# Fitting a nanobody to a helical face of an Empedobacter regulator

A valine, hydrophobic among mostly polar neighbors, sat midway along a helical face of the target, a helix-turn-helix transcriptional regulator from Empedobacter. The binder was a 112-residue nanobody. All structures and binding effects described here came from prediction, not from laboratory measurement.

Target sequence: MIDVQFYKGTLQPIILKLLQDNGKMYGYEIISKIKILSNNQFEIKEGALYPILHKLETQNVIEVEAVKINGRIRKYYKLTEIGQKETVNRLASLNETIDQIQNLINPKLSNL

Starting nanobody: EVQLVESGGGLVQAGGSLRLSCVASGIDVSKRVMAWYRQPPGNERDWVATIYKGITGYADSVKGRFTVSRDNAKNTLYLQMNSLEPEDTATYYCWDDKSKIWGQGTLVTVSS

Here is the predicted structure of the unmutated complex.
């Protein structure tokens, strides 16, 4: 069972990681890659993805570039220089949050 | 008290290589977002690279030429600089993102 509220809060750093690893990506590629990497257990709808991408663009973390392919305009996304730094910071914050959650649900006695 | 001490700067010819070190005390480098910045003469400090565990990010101007790394046993951050160019001339600073502490810097001069 997938907790929608939990993974919804992790989408932004996951998208940034994908862009860092793959360079520029189209929106449909981001959706497809997340679905594949989650073993088909997590599928982002376009209505959820593009508001996140717009917010990242207004923060100057990503930039959008329009290209003409077969007579149609397609937009791809890539990290800005600010975004390359922010990706590391936001992934670090996510990892710290995960560690704290694990400590809360699996407390262990110290071995003295 | 957090202290960061950079070393390894010097004069090098264009095309050459240098390895900078940043020895940290008062923090555990393995648990921190750490970064290198540089300040060219008469200019502001520019971001160079950031590292958190196995995750790294680089400024576009150094990508593919510089590598940030760390030695957790020595509590030391490194910057391997290859294919140096005159525009890489700057004072290089180590930075701990959480404490907002800078090192004193190490000067790198790249001659043509």
């Amino acid at each position: 069972m997938i907790d929608v509220q939990f993974y919804k809060g992790t989408l932004q750093p996951i998208i940034l990681k994908l862009l860092q690893d793959n360079g520029k990506m189209y929106g449909y590629e981001i959706i497809s890659k997340i679905k594949i990497l989650s073993n088909n257990q997590f599928e982002i709808k376009e209505g959820a993805l593009y508001p996140i991408l717009h917010k990242l663009e207004t923060q100057n973390v990503i930039e959008v570039e329009a290209v003409k392919i077969n007579g149609r305009i397609r937009k791809y996304y890539k990290l800005t220089e600010i975004g390359q730094k922010e990706t590391v910071n936001r992934l670090a914050s996510l990892n710290e949050t995960i560690d704290q959650i694990q400590n809360l649900i699996n407390p262990k006695l110290s071995n003295l | 008290e957090v202290q960061l001490v950079e070393s390894g700067g010097g004069l090098v010819q264009a095309g050459g290589s240098l390895r900078l070190s940043c020895v940290a005390s008062g923090i555990d480098v393995s648990k921190r977002v750490m970064a290198w910045y540089r300040q060219p003469p008469g200019n502001e400090r520019d971001w160079v690279a950031t590292i958190y565990k196995g995750i790294t990010g680089y400024a576009d101007s150094v990508k593919g030429r510089f590598t940030v790394s760390r030695d957790n046993a020595k509590n030391t951050l490194y910057l391997q600089m290859n294919s140096l160019e005159p525009e890489d001339t700057a004072t290089y600073y180590c930075w701990d993102d959480k404490s907002k502490i800078w090192g004193q810097g190490t000067l790198v001069t790249v001659s043509s």

Numbering ran sequentially along each chain, without an antibody scheme. The central valine was target Val88, contacted by Thr50 and Ile55 of the binder's CDR2 loop. Binder Tyr52 reached target Ala92 and Asn95, while framework Trp47 lay against target Glu81, Gln84 and Lys85. Each variant was made from, and compared with, the best design so far, called the parent sequence. Mutations always refer to the binder.

## Variant 1

Under p.Thr50Ser/p.Ile55Met/p.Tyr58His, predicted affinity hardly moved. Ser50 kept threonine's contact with target Val88, while Met55 held target Leu91 but let go of Val88. His58, like the tyrosine, only grazed target Gln84. These CDR2 mutations could have been individually harmless or could have offset one another.

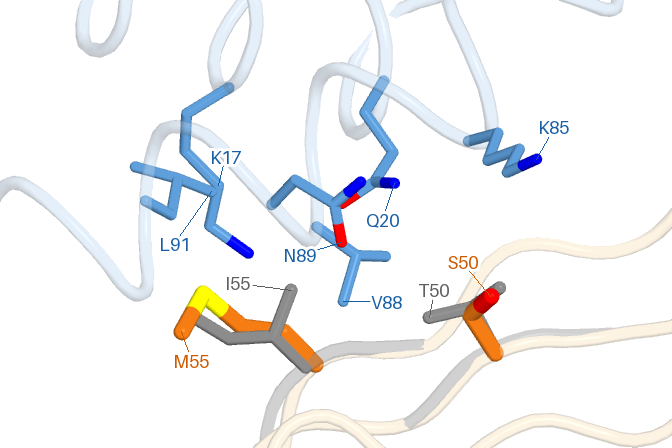
p.Ile55Met and p.Thr50Ser near target Val88 and Leu91, with old side chains in gray, new ones in orange and target residues in blue. In every panel, a dashed line is a polar contact in that particular model; some don't hold up in repeat predictions, and the text doesn't count them.

## Variant 2

The p.Ile55Phe variant bound less well in the prediction. The ring retained isoleucine's contacts with target Val88 and Leu91 and added Ala92, but the pose shifted. Despite new contacts elsewhere, binder Tyr52 lost its hydrogen bond to target Asn95, and binder Thr56 lost its backbone bond to target Gln20. In this setting, accommodating the ring apparently cost more than it returned.

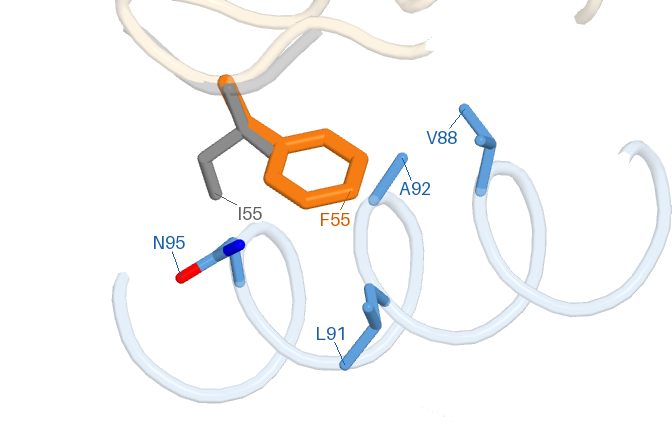
p.Ile55Phe near target Val88, Leu91 and Ala92, with the old binder laid onto the new pose.

## Variant 3

The binder was altered by p.Gly57Ser/p.Tyr58Val/p.Asp97Thr, and its predicted grip loosened. Gly57 had lightly touched target Gln20, Gln84 and Val88, whereas serine hydrogen-bonded to the Gln84 backbone. Binder Asp60 also gained a bond to Gln84. Val58 stayed peripheral, and Thr97 in CDR3 just reached target Asn89. The added bonds did not explain the decline, though crowding at position 57 was a possibility.

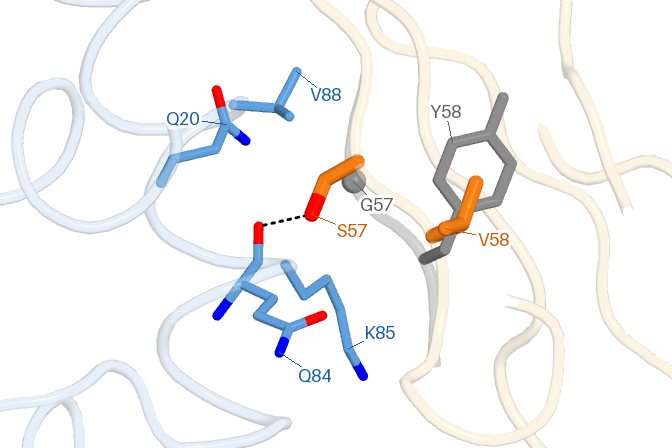
p.Gly57Ser and p.Tyr58Val near target Gln20, Gln84 and Val88.

## Variant 4

With p.Thr50Ser alone, binding was expected to increase relative to the parent sequence. Both residues rested against target Val88, so the contacts offered no clear reason. Serine keeps the hydroxyl but lacks threonine's methyl branch, which may have eased the fit. The result suggested that the other mutations in variant 1 had masked a benefit. Ser50 was carried forward.

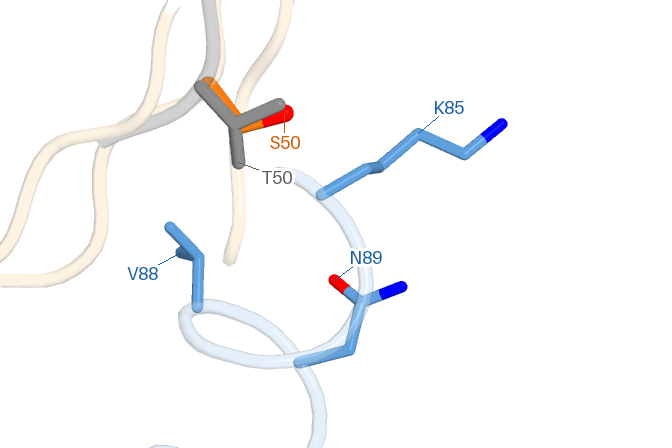
p.Thr50Ser beside target Lys85, Val88 and Asn89.

## Variant 5

The set p.Ile51Met/p.Tyr52Asp/p.Ala59Ser fell far short of the parent sequence in predicted binding, and the complex could not be modelled reliably. Previously, Ile51 had skimmed target Val88, Ala59 had contacted Glu81, and Tyr52 had covered Ala92 and Asn95 while hydrogen-bonding to the latter. Replacing that ring with a short acid near target Glu96 was a plausible cause, but was not tested alone.

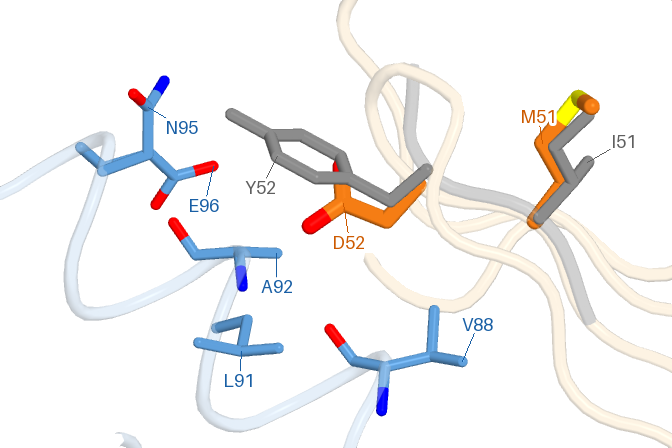
p.Tyr52Asp and p.Ile51Met near target Val88, Ala92 and Asn95, with the variant laid onto the earlier design's pose.

## Variant 6

For predicted binding, p.Ser50Leu/p.Gly57Lys/p.Ala59Ile was severely detrimental, leaving no trustworthy placement of the binder. Each mutation enlarged a small CDR2 residue facing the target: Ser50 at Val88, Gly57 near Gln20, Gln84 and Val88, and Ala59 at Glu81. The added bulk probably obstructed close approach, although no single position could be blamed.

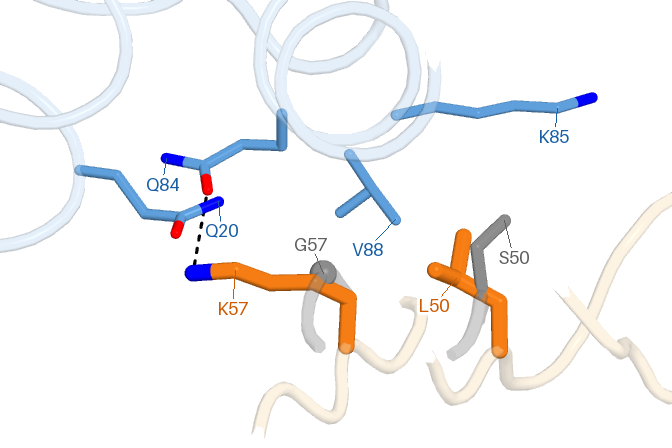
p.Gly57Lys and p.Ser50Leu near target Gln20, Gln84 and Val88.

## Variant 7

Under p.Val33Asn/p.Ser50Val/p.Thr56Ser, computed affinity moved downward. In CDR1, Asn33 turned a glancing approach into a hydrogen bond with target Asn89 and contact with Ala92. Val50 added target Lys85 to its Val88 contact, and Ser56 preserved the backbone bond to Gln20.

Elsewhere, binder Lys98 gained a salt bridge with target Glu96, but binder Tyr37 lost its hydrogen bond to Lys85, and binder Ile55 traded Val88 for target Lys17. Restoring a branched side chain at position 50 may have outweighed the gains.

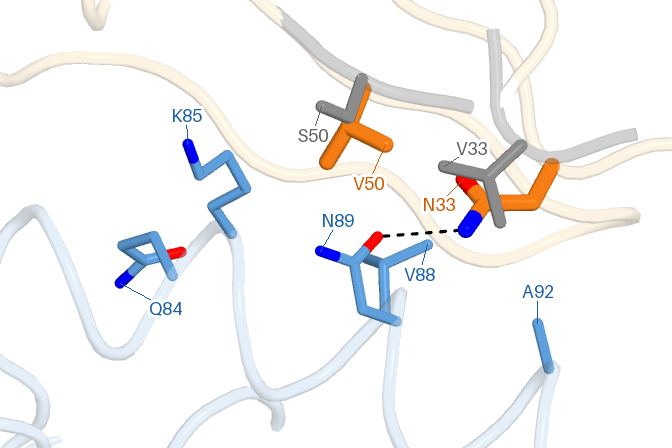
p.Val33Asn and p.Ser50Val near target Lys85, Val88, Asn89 and Ala92.

## Variant 8

Predicted binding of the p.Thr56Ala variant was essentially unchanged. This CDR2 residue hydrogen-bonded to target Gln20 through its backbone, which alanine supplied equally well. The threonine hydroxyl therefore seemed dispensable.

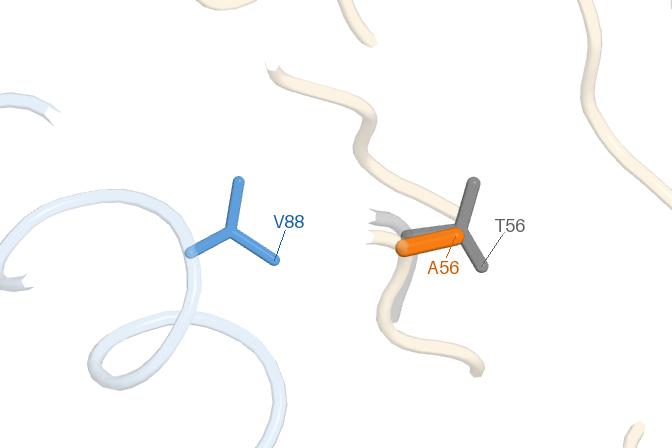
p.Thr56Ala with target Val88.

## Variant 9

The binder was given p.Ser50Gly, and its modelled hold on the target weakened. Serine had rested on target Val88, but glycine scarcely reached it. Removing the side chain probably left a gap, so shrinking this position helped only up to a point.

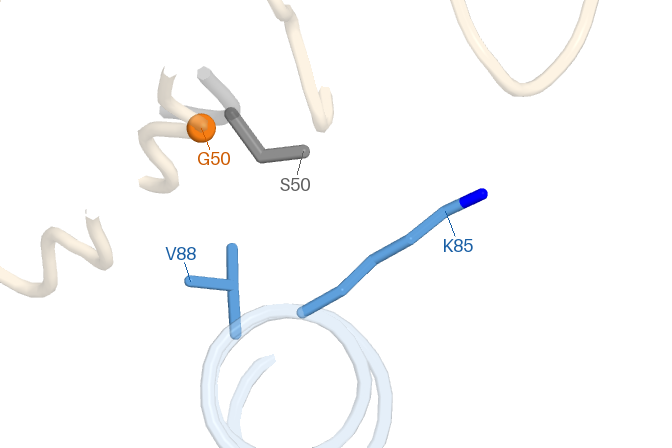
p.Ser50Gly beside target Lys85 and Val88.

## Variant 10

Once p.Ile51Ala was introduced, binding was expected to stay about level with the parent sequence. Both side chains left this residue only marginally in touch with target Val88. Although it lay between two interface positions, its own bulk appeared to contribute little.

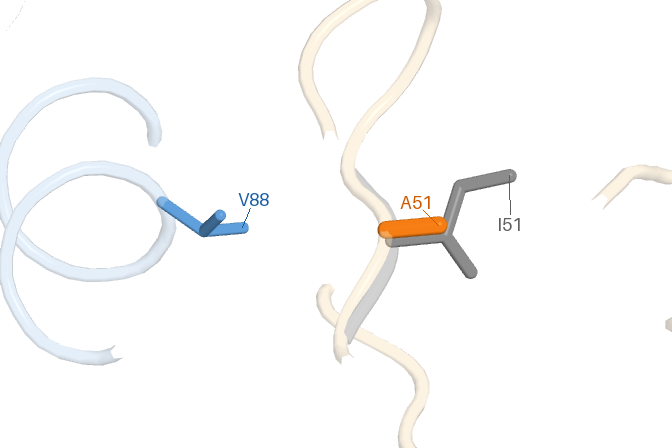
p.Ile51Ala near target Val88.

## Variant 11

The mutation p.Thr56Val roughly matched the parent sequence in predicted affinity. Valine resembles threonine in shape but has no hydroxyl, and the backbone bond to target Gln20 survived again. Neither alanine nor valine was retained.

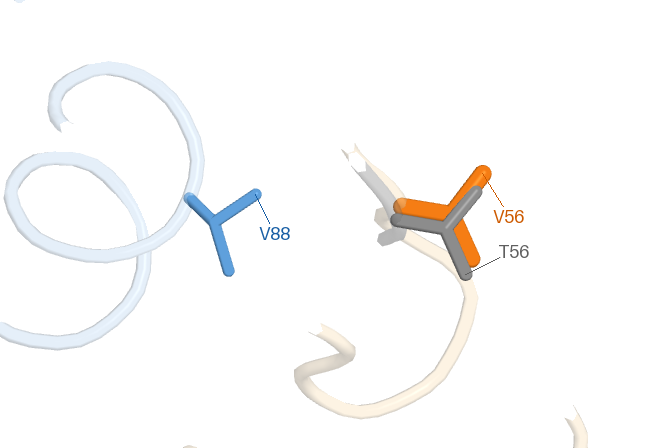
p.Thr56Val with target Val88.

## Variant 12

As far as modelled binding went, p.Tyr52Met was harmful. Methionine still touched target Ala92 but lost both the packing and the hydrogen bond at Asn95. A new salt bridge between binder Lys53 and target Asp99 did not make up the difference. Tyrosine's rigid ring and polar tip seemed better suited to a small hydrophobic residue beside an amide.

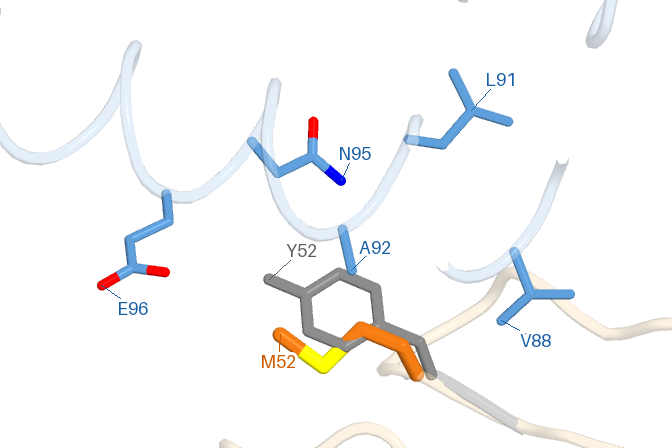
p.Tyr52Met near target Ala92 and Asn95.

## Variant 13

Under p.Ser50Asn/p.Ile55Phe/p.Asp97Arg, predicted affinity moved upward. Asn50 kept serine's contact with target Val88, added packing against Lys85 and hydrogen-bonded to that lysine's backbone. Phe55 retained target Leu91 and exchanged Val88 for Lys17, whose long aliphatic stem can support a ring. Arg97 settled against target Asn89, which aspartate had only brushed. Binder Tyr37 lost its bond to Lys85.

Phe55 had been unfavorable alone in variant 2, where it sat differently, so its effect may have depended on its neighbors. No mutation could take sole credit, and all three entered the parent sequence.

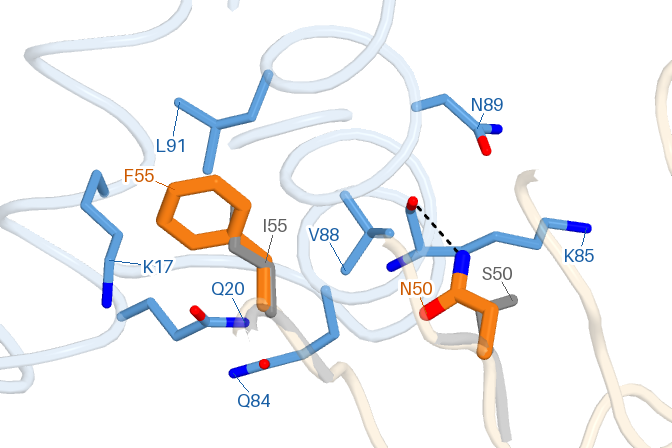
p.Ile55Phe and p.Ser50Asn near target Lys17, Lys85, Val88 and Leu91.

## Variant 14

The p.Tyr52Val variant was impaired in predicted binding. Valine contacted target Val88 and Ala92 but no longer reached Asn95. As with methionine, hydrophobic contact apparently could not replace tyrosine's reach and hydrogen bond.

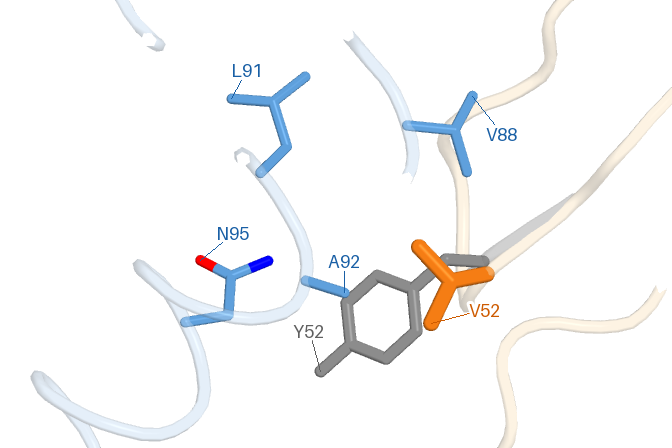
p.Tyr52Val near target Val88, Ala92 and Asn95.

## Variant 15

The binder received p.Asn50Arg/p.Ile51Leu/p.Lys53Val, and its predicted grip loosened drastically, with no dependable binding arrangement. Ile51 and Lys53 had made only faint contact with target Val88 and Asn95, respectively, whereas Asn50 had fitted against Lys85 and Val88. A long, positive arginine beside that lysine was the likeliest culprit, though it was not isolated.

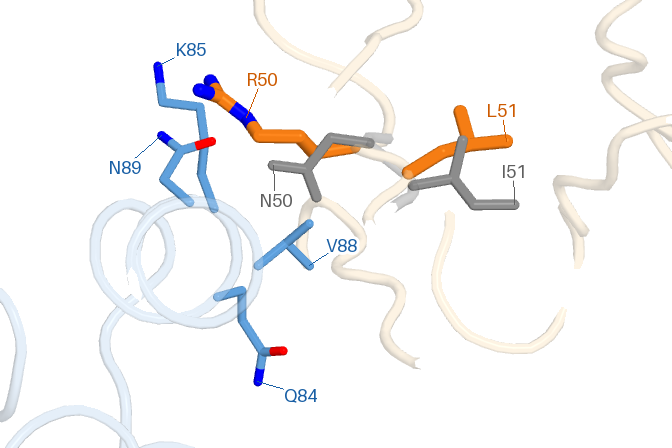
p.Asn50Arg and p.Ile51Leu near target Lys85 and Val88, with the variant laid onto the earlier design's pose.

## Variant 16

With p.Gly57Thr, binding was expected to drop far below that of the parent sequence, and the binder's position became uncertain. Glycine's light contacts with target Gln20, Gln84 and Val88 had understated its importance. There may have been no room for a side chain, or the loop may have needed glycine's backbone freedom. Either reading fitted variants 3 and 6.

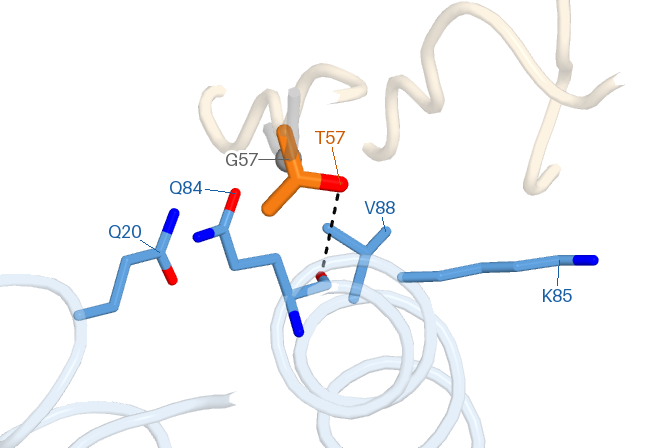
p.Gly57Thr near target Gln20, Gln84 and Val88.

## Variant 17

The mutation p.Asn50Gly greatly underperformed the parent sequence in the prediction. The packing and backbone bond at target Lys85 vanished, and contact with Val88 became slight. Binder Tyr37 regained its bond to Lys85 and binder Tyr52 reached target Leu91, without rescuing the result. Asparagine thus appeared valuable for both filling space and hydrogen bonding.

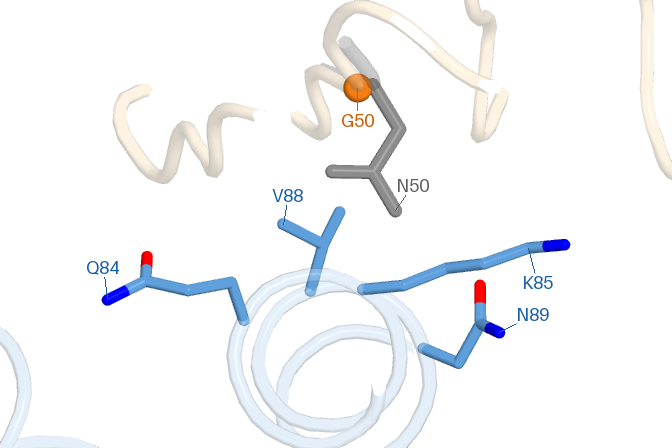
p.Asn50Gly beside target Lys85 and Val88.

## Variant 18

For computed binding, p.Val33Lys/p.Ala59Arg/p.Arg97Thr was strongly unfavorable. Lys33 hydrogen-bonded to target Asn89, which valine had merely skirted. Arg59 added a salt bridge to alanine's contact with target Glu81, and the bond from binder Tyr37 to Lys85 returned. Thr97, however, lost arginine's hold on Asn89. That loss or the cost of accommodating long charged residues may have mattered, but the contacts did not account for so large a decline.

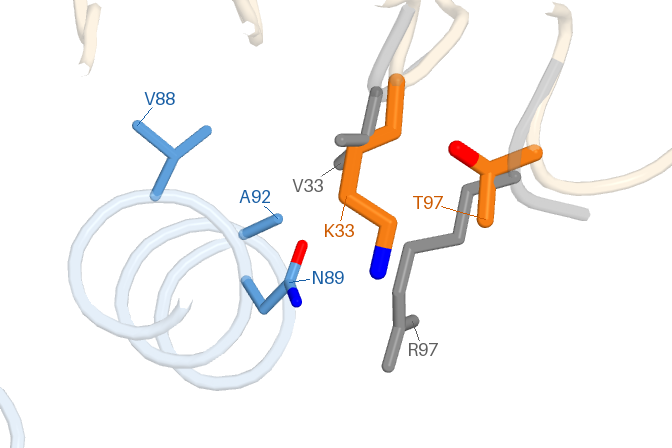
p.Val33Lys and p.Arg97Thr near target Asn89 and Ala92.

## Variant 19

Under p.Asn50Val/p.Thr56Trp/p.Tyr58Gln, predicted affinity fell sharply. Val50 still lay against target Lys85 and Val88 but could not reproduce asparagine's hydrogen bond. Trp56 kept the backbone bond to target Gln20, and Gln58 stayed at the fringe of Gln84. The missing bond at position 50 was a reasonable explanation, although tryptophan's bulk could also have contributed.

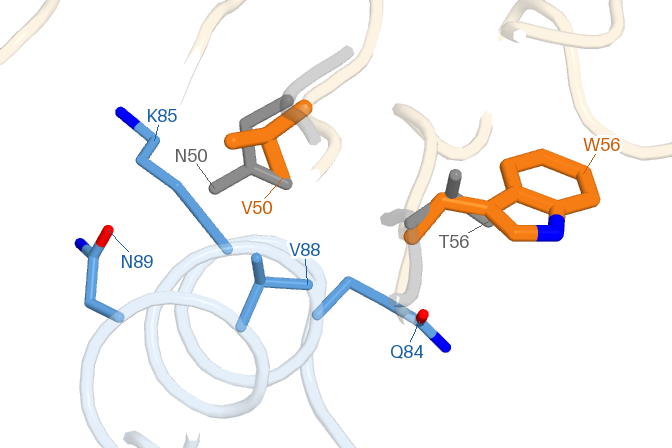
p.Asn50Val and p.Thr56Trp near target Gln84, Lys85 and Val88.

## What the predictions favored

The best design was variant 13, which differed from the start by p.Thr50Asn/p.Ile55Phe/p.Asp97Arg. It was predicted to bind far better than the starting nanobody, through a confidently modelled interface.

Final nanobody: EVQLVESGGGLVQAGGSLRLSCVASGIDVSKRVMAWYRQPPGNERDWVANIYKGFTGYADSVKGRFTVSRDNAKNTLYLQMNSLEPEDTATYYCWDRKSKIWGQGTLVTVSS

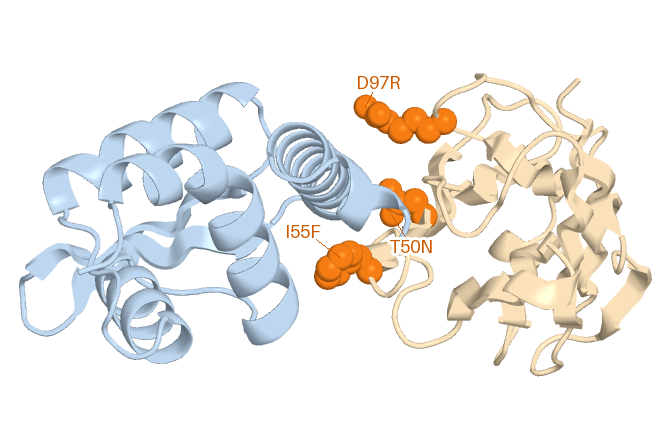
The whole final complex, with the target in pale blue, the binder in pale orange and side chains that differ from the start as orange spheres.

The predictions favored an interface carried mainly by CDR2. At binder position 50, they preferred a compact polar residue against target Val88, with asparagine also bonding to the Lys85 backbone. They favored tyrosine at 52, spanning target Ala92 and Asn95, and glycine at 57. Phe55 against target Lys17 and Leu91, and Arg97 against Asn89, were supported only in combination with Asn50.

Binder Trp47, Ala59 and Asp60 held the Glu81 end of the site, Asp60 through a backbone bond despite the like charges. Position 51 tolerated alanine, and position 56, which bonded through its backbone, tolerated alanine or valine.

The predictions argued against removing the side chain at 50, swapping Tyr52 for an aliphatic residue or adding a side chain at 57. Bulky or branched residues at 50 and replacements of Ala59 were also suspect, though that evidence came mostly from combinations. Extra hydrogen bonds and salt bridges were no guarantee of improvement, and the models favored preserving the close fit around target Val88.